Designing a minibinder against Mytilus MtnB

Target, MtnB: MTGSGGAIGIRRGEEIYITPSGVQKELMEPEDLFVQTIDGKSIATPPAFKKLTQSSCTPLIINSFLKRKGAGAVFHAHNPNAVLISLLYPGKEFRITHQQMIKCTYNWTLGKNNKYFDELVIPIVEGQPEEIDLAPYVAKALEDYPDTSCVIIRRHGMYVVGPTWEKTKLMLESFDYLFHIAMQMKLYGLDPTQPPPESSKS

Starting binder, 81 residues: SSGLSSPAEIERNKRMVFFYIQMIEALPGWSESLEEYLRRIGEAVDAALDDPNATDDDVFAAAKAVLPDDVYAKFYRQAAR

The binder's first helix lies across target strand residues I8, I10, E15 and Y17 and reaches the stretch from K25 to P30. Its second helix meets the target helix bearing W165, K169 and L170. All structures and binding outcomes here are computed predictions, with nothing measured in an assay. Mutations are always in the binder, and each trial starts from the working design, the best so far.

1. Is the E11P, Q22M variant predicted to gain or lose affinity? Likely neither, so the working design stays. Position 11 makes no lasting target contact either way. Q22 hydrogen-bonds to the backbone of target K25, whereas methionine only grazes K25 and M28. Binder K14 gains bonds to the target backbone, which may offset the loss.

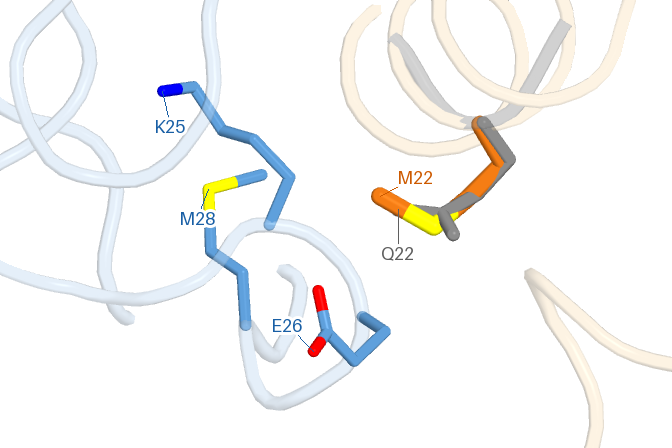
Q22M beside target K25, E26 and M28, with the old side chain gray, the new one orange and target residues blue. Here and below, any dashes link polar atoms that lie close in one sampled model; only those that persist from model to model count as bonds in the text.

2. Following K14Y and L38G, how does the binder compare? It is predicted to bind worse, and both are dropped. Tyrosine keeps the lysine's contacts with target Y17, P30 and V35 and adds L33. Glycine, however, gives up most of L38's hold on target W165, E166 and K169. Removing a packed side chain from a helix is the likelier cause, though neither mutation is isolated.

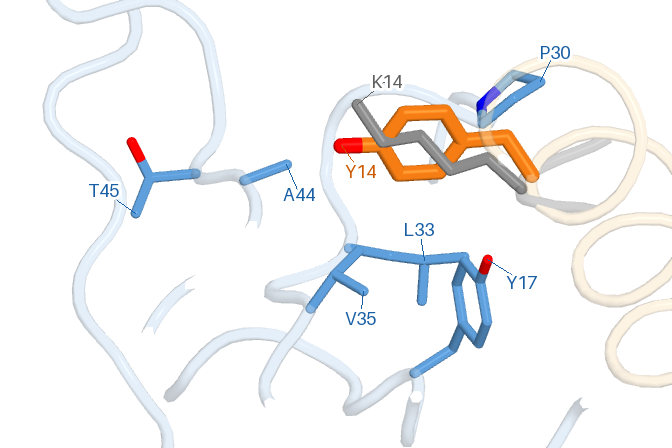
K14Y with target Y17, P30, L33 and V35.

3. How do S5H, I10V and E35V alter recognition of the target? It worsens in the prediction, so none is kept. Histidine preserves the hydrogen bonds to target E15, while the shorter valine at 10 trades E15 for target V35. Position 35 touches target L170 but loses its salt bridge to K167, a possible source of the decline.

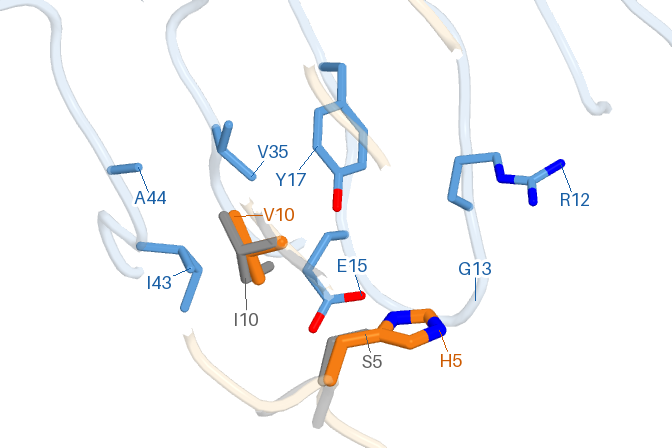
I10V and S5H near target E15, V35 and I43.

4. Do F18L and E25T render the binder less effective? Yes, according to the model, and they are set aside. Leucine meets the same target residues as phenylalanine, M28, E29 and P30, with a smaller surface. Threonine still touches target K25 but loses the glutamate's hydrogen bonds to M1 and T2, probably for lack of reach.

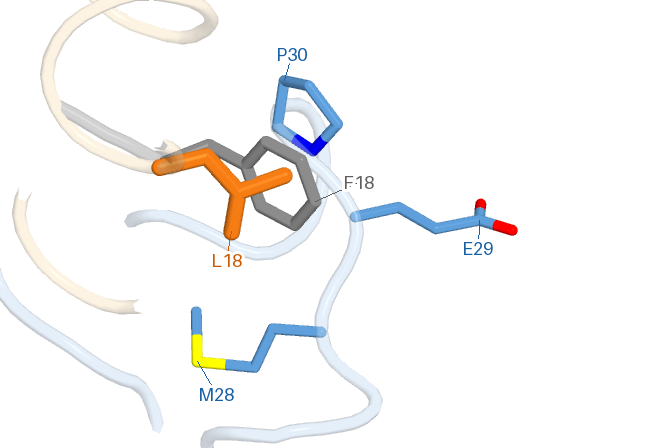
F18L against target M28, E29 and P30.

5. Does the I10Y, K14F, E35Q variant lose or gain modelled affinity? It is predicted to lose a great deal and is discarded. The model cannot place it reliably, so its contacts are unknown. Rings may crowd the spots where I10 meets target I43 and K14 meets target Y17, and glutamine cannot form E35's salt bridge.

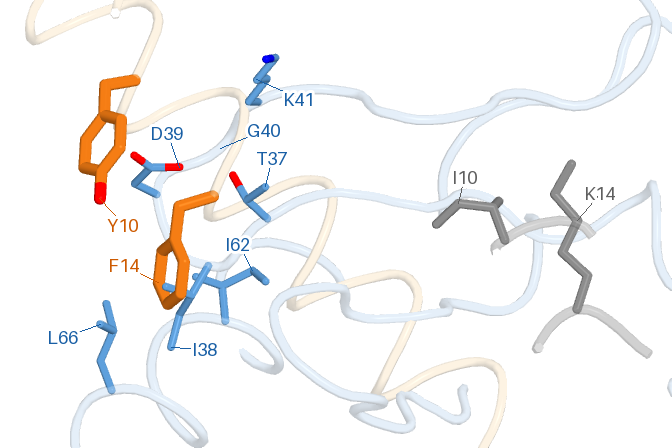
K14F and I10Y laid onto the earlier design's pose, with target T37, I38 and K41.

6. Imagine a version differing only by F18L, E35A and R39I: how would its predicted affinity compare? It is expected to be lower, and the working design stands. Leucine keeps position 18's partners, but binder I21 again loses target M28, hinting that the ring supports its neighbor. Alanine exchanges the salt bridge to target K167 for contact with L170. Position 39 loses only a faint touch on target E166.

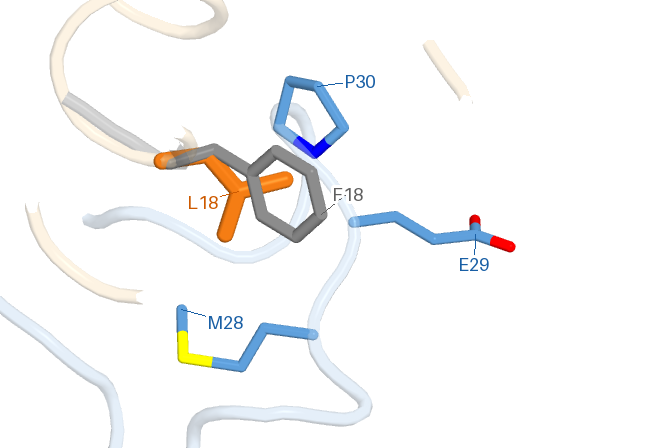
F18L beside target M28, E29 and P30.

7. Is the K14L, R15I, I24E variant expected to gain or lose affinity? Its predicted affinity falls sharply, and none of the mutations is retained. No dependable bound structure emerges. K14 and R15 originally touch target P30, while I24 nestles among target I8, F75 and W165. Putting a charge into that hydrophobic pocket is a plausible cause, although the other mutations may contribute.

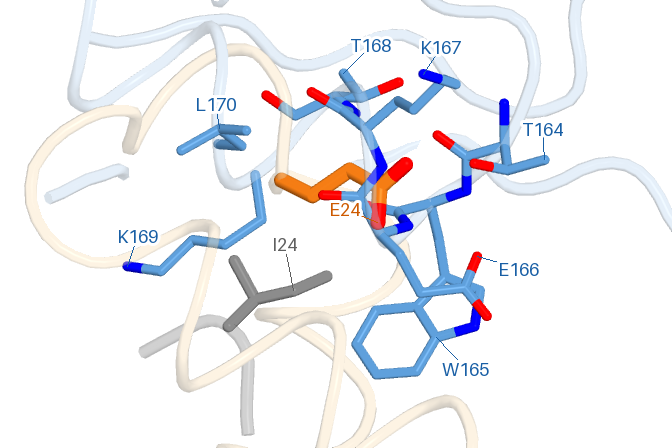
I24E laid onto the earlier design's pose, with target W165, E166 and K169.

8. With M16R and M23F, how does binding compare? It is predicted to be better, and this becomes the working design. The mutated residues' contacts do not explain why: R16 brings a like charge near target R12, which methionine only brushed, and position 23 loses target W165. The benefit may be indirect, since binder Y20 gains a hydrogen bond and D46 a salt bridge, both to R12.

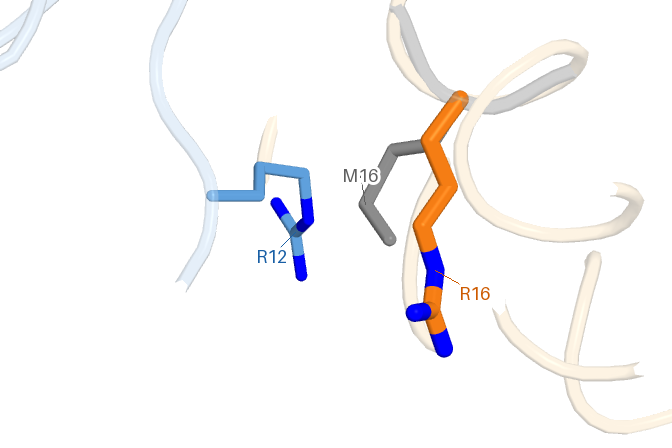
M16R next to target R12.

9. What do R16E, I24L and R39F do to recognition? It is about unchanged in the model, so they are not adopted. E16 forms a salt bridge with target R12, but binder N13 and D46 lose their bonds to that arginine, perhaps cancelling the benefit. Leucine occupies the same hydrophobic pocket as I24, and position 39 still only skims target E166.

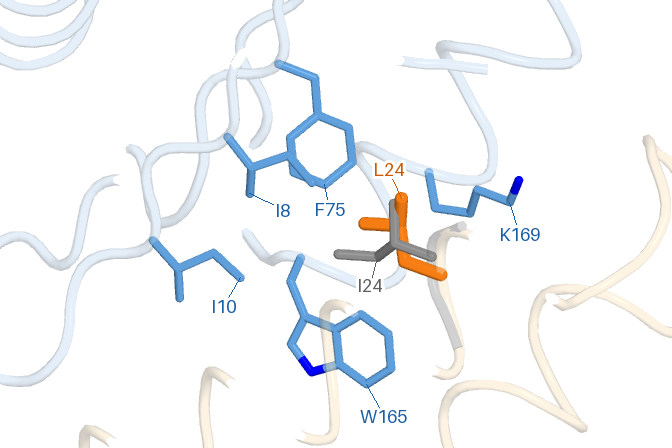
I24L among target I8, F75, W165 and K169.

10. Do S5G and F18W make the binder less effective? No, it is predicted to be about equally effective, and the working design is unchanged. Tryptophan keeps the phenylalanine's contacts and adds a hydrogen bond to the backbone of target M28. Glycine keeps the backbone bond to target E15 but loses the serine's side-chain bond. The two effects may balance.

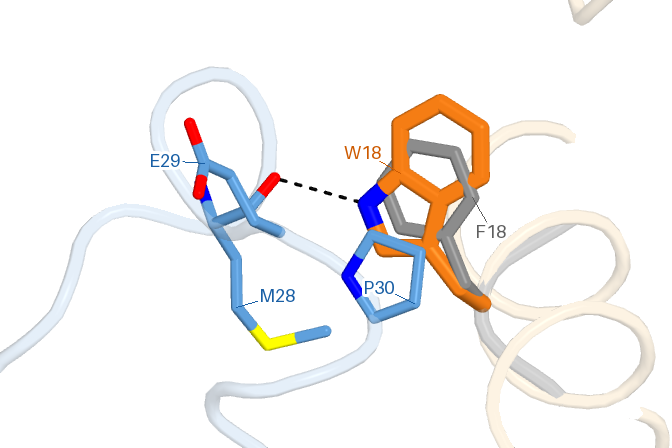
F18W with target M28, E29 and P30.

11. Is computed affinity lost or gained with G29T, E32D and L34F? The model predicts a loss, and all three are dropped. Position 29 loses a slight contact with target E173, and 32 stays clear of the target. Phenylalanine at 34 meets target K169 instead of L170. The ring may fit poorly there, or the loop may need glycine's flexibility.

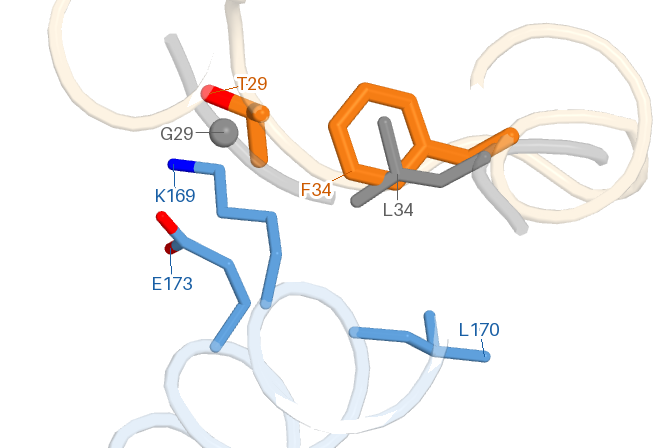
L34F and G29T near target K169, L170 and E173.

12. Suppose the only changes are F18W, P28N and Q78M: how would modelled affinity compare? It is predicted to be higher, and all three enter the working design. W18 again bonds to the backbone of target M28, as its ring NH allows, this time with binder S5 intact. N28 newly grazes target E173, and position 78 remains out of contact. Tryptophan is an appealing explanation, but it is not tested alone.

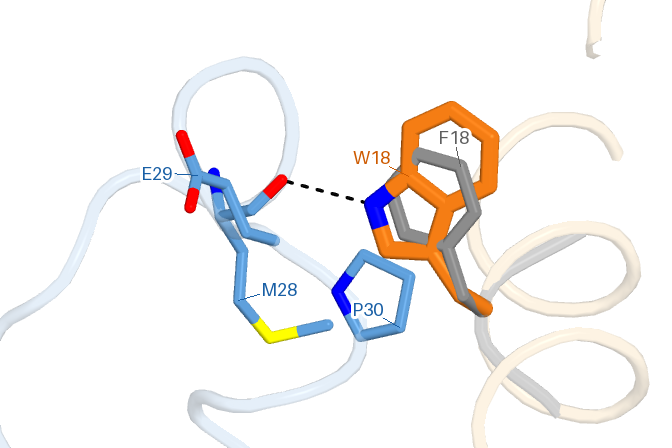
F18W alongside target M28, E29 and P30.

13. Is the S5K, S31W, D46E variant expected to gain or lose affinity? Predicted affinity roughly holds, so the mutations are left out. Lysine replaces a hydrogen bond to target E15 with a salt bridge, and E46 preserves the one to target R12. W31 loses the serine's faint contact with target L170. Exposed charge pairs often add little because water competes for them.

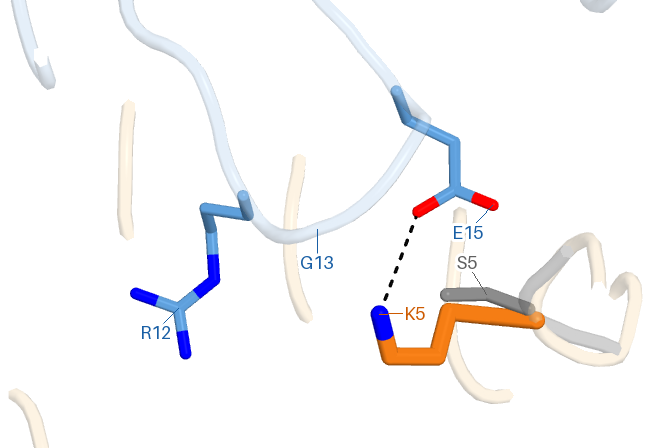
S5K near target R12, G13 and E15.

14. After K14I and E35D, how does the binder compare? It is predicted to bind far worse, and both are rejected. With no reliable placement, the reasons are uncertain. Branched isoleucine may not follow the lysine's path along target Y17, P30 and V35, and aspartate may be too short to reach target K167.

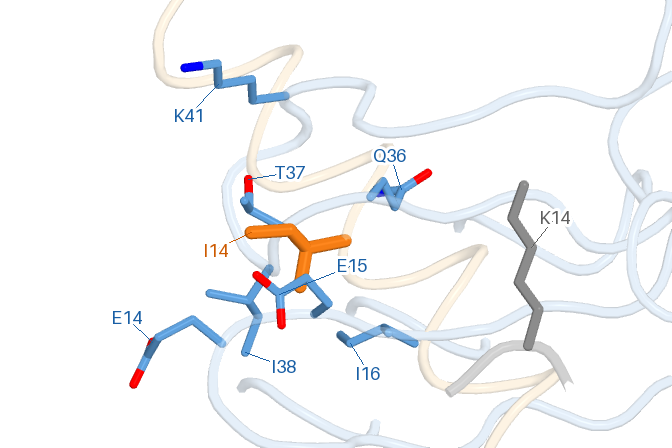
K14I laid onto the earlier design's pose, with target E15, I16, Q36 and T37.

15. How do N13Q and I41F alter recognition? Predicted recognition improves, and both are kept. Glutamine retains the hydrogen bond to target R12 and lies against Y17, though it no longer bonds to that tyrosine. F41 reaches target W165, which isoleucine did not, and binder F23 now touches it too. This aromatic cluster may outweigh the loss of binder D46's salt bridge to R12.

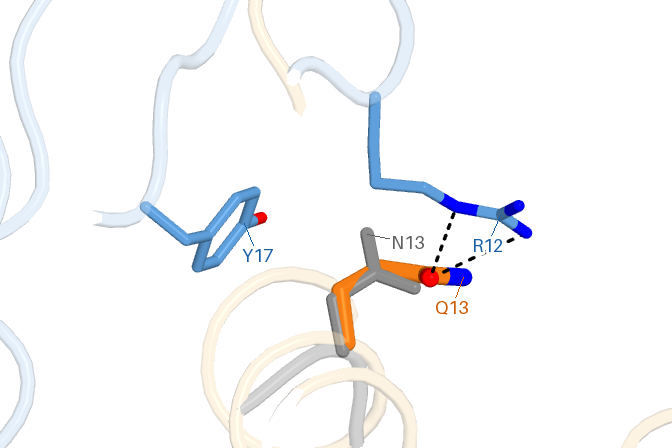
N13Q with target R12 and Y17.

The best design carries N13Q, M16R, F18W, M23F, P28N, I41F and Q78M. It is predicted to bind far better than the start, with a confidently modelled interface.

Final binder: SSGLSSPAEIERQKRRVWFYIQFIEALNGWSESLEEYLRRFGEAVDAALDDPNATDDDVFAAAKAVLPDDVYAKFYRMAAR

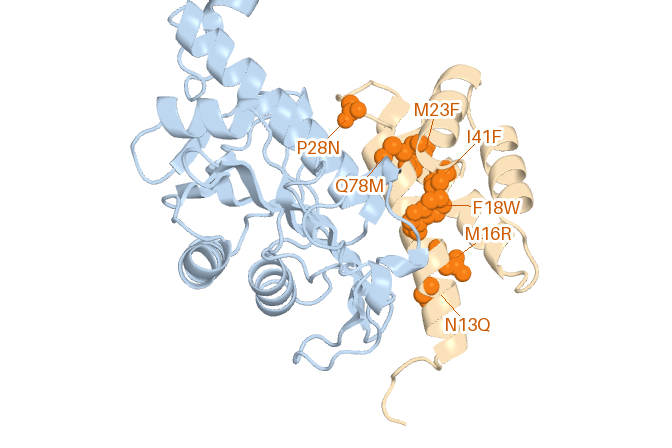
The final complex, with the target pale blue, the binder pale orange and side chains that differ from the start as orange spheres.

The predictions favor a hydrophobic center: binder V17 and I21 over the target's strands, isoleucine or leucine at 24 in the pocket of target I8, F75 and W165, and binder Y20, F23, L38 and F41 around W165. They also favor a large aromatic at 18, against target M28 to P30, and keeping binder I10 against target I43 and L34 against target L170. At the edges, binder Q13 and E25 supply hydrogen bonds to target R12 and the target's N-terminus, while position 5 tolerates several side chains. New salt bridges bring no clear predicted gain.

The predictions discourage a charge at binder position 24, glycine at 38, leucine at 18, and replacing K14 or E35. Because every trial combines mutations, these preferences remain inferences about individual positions.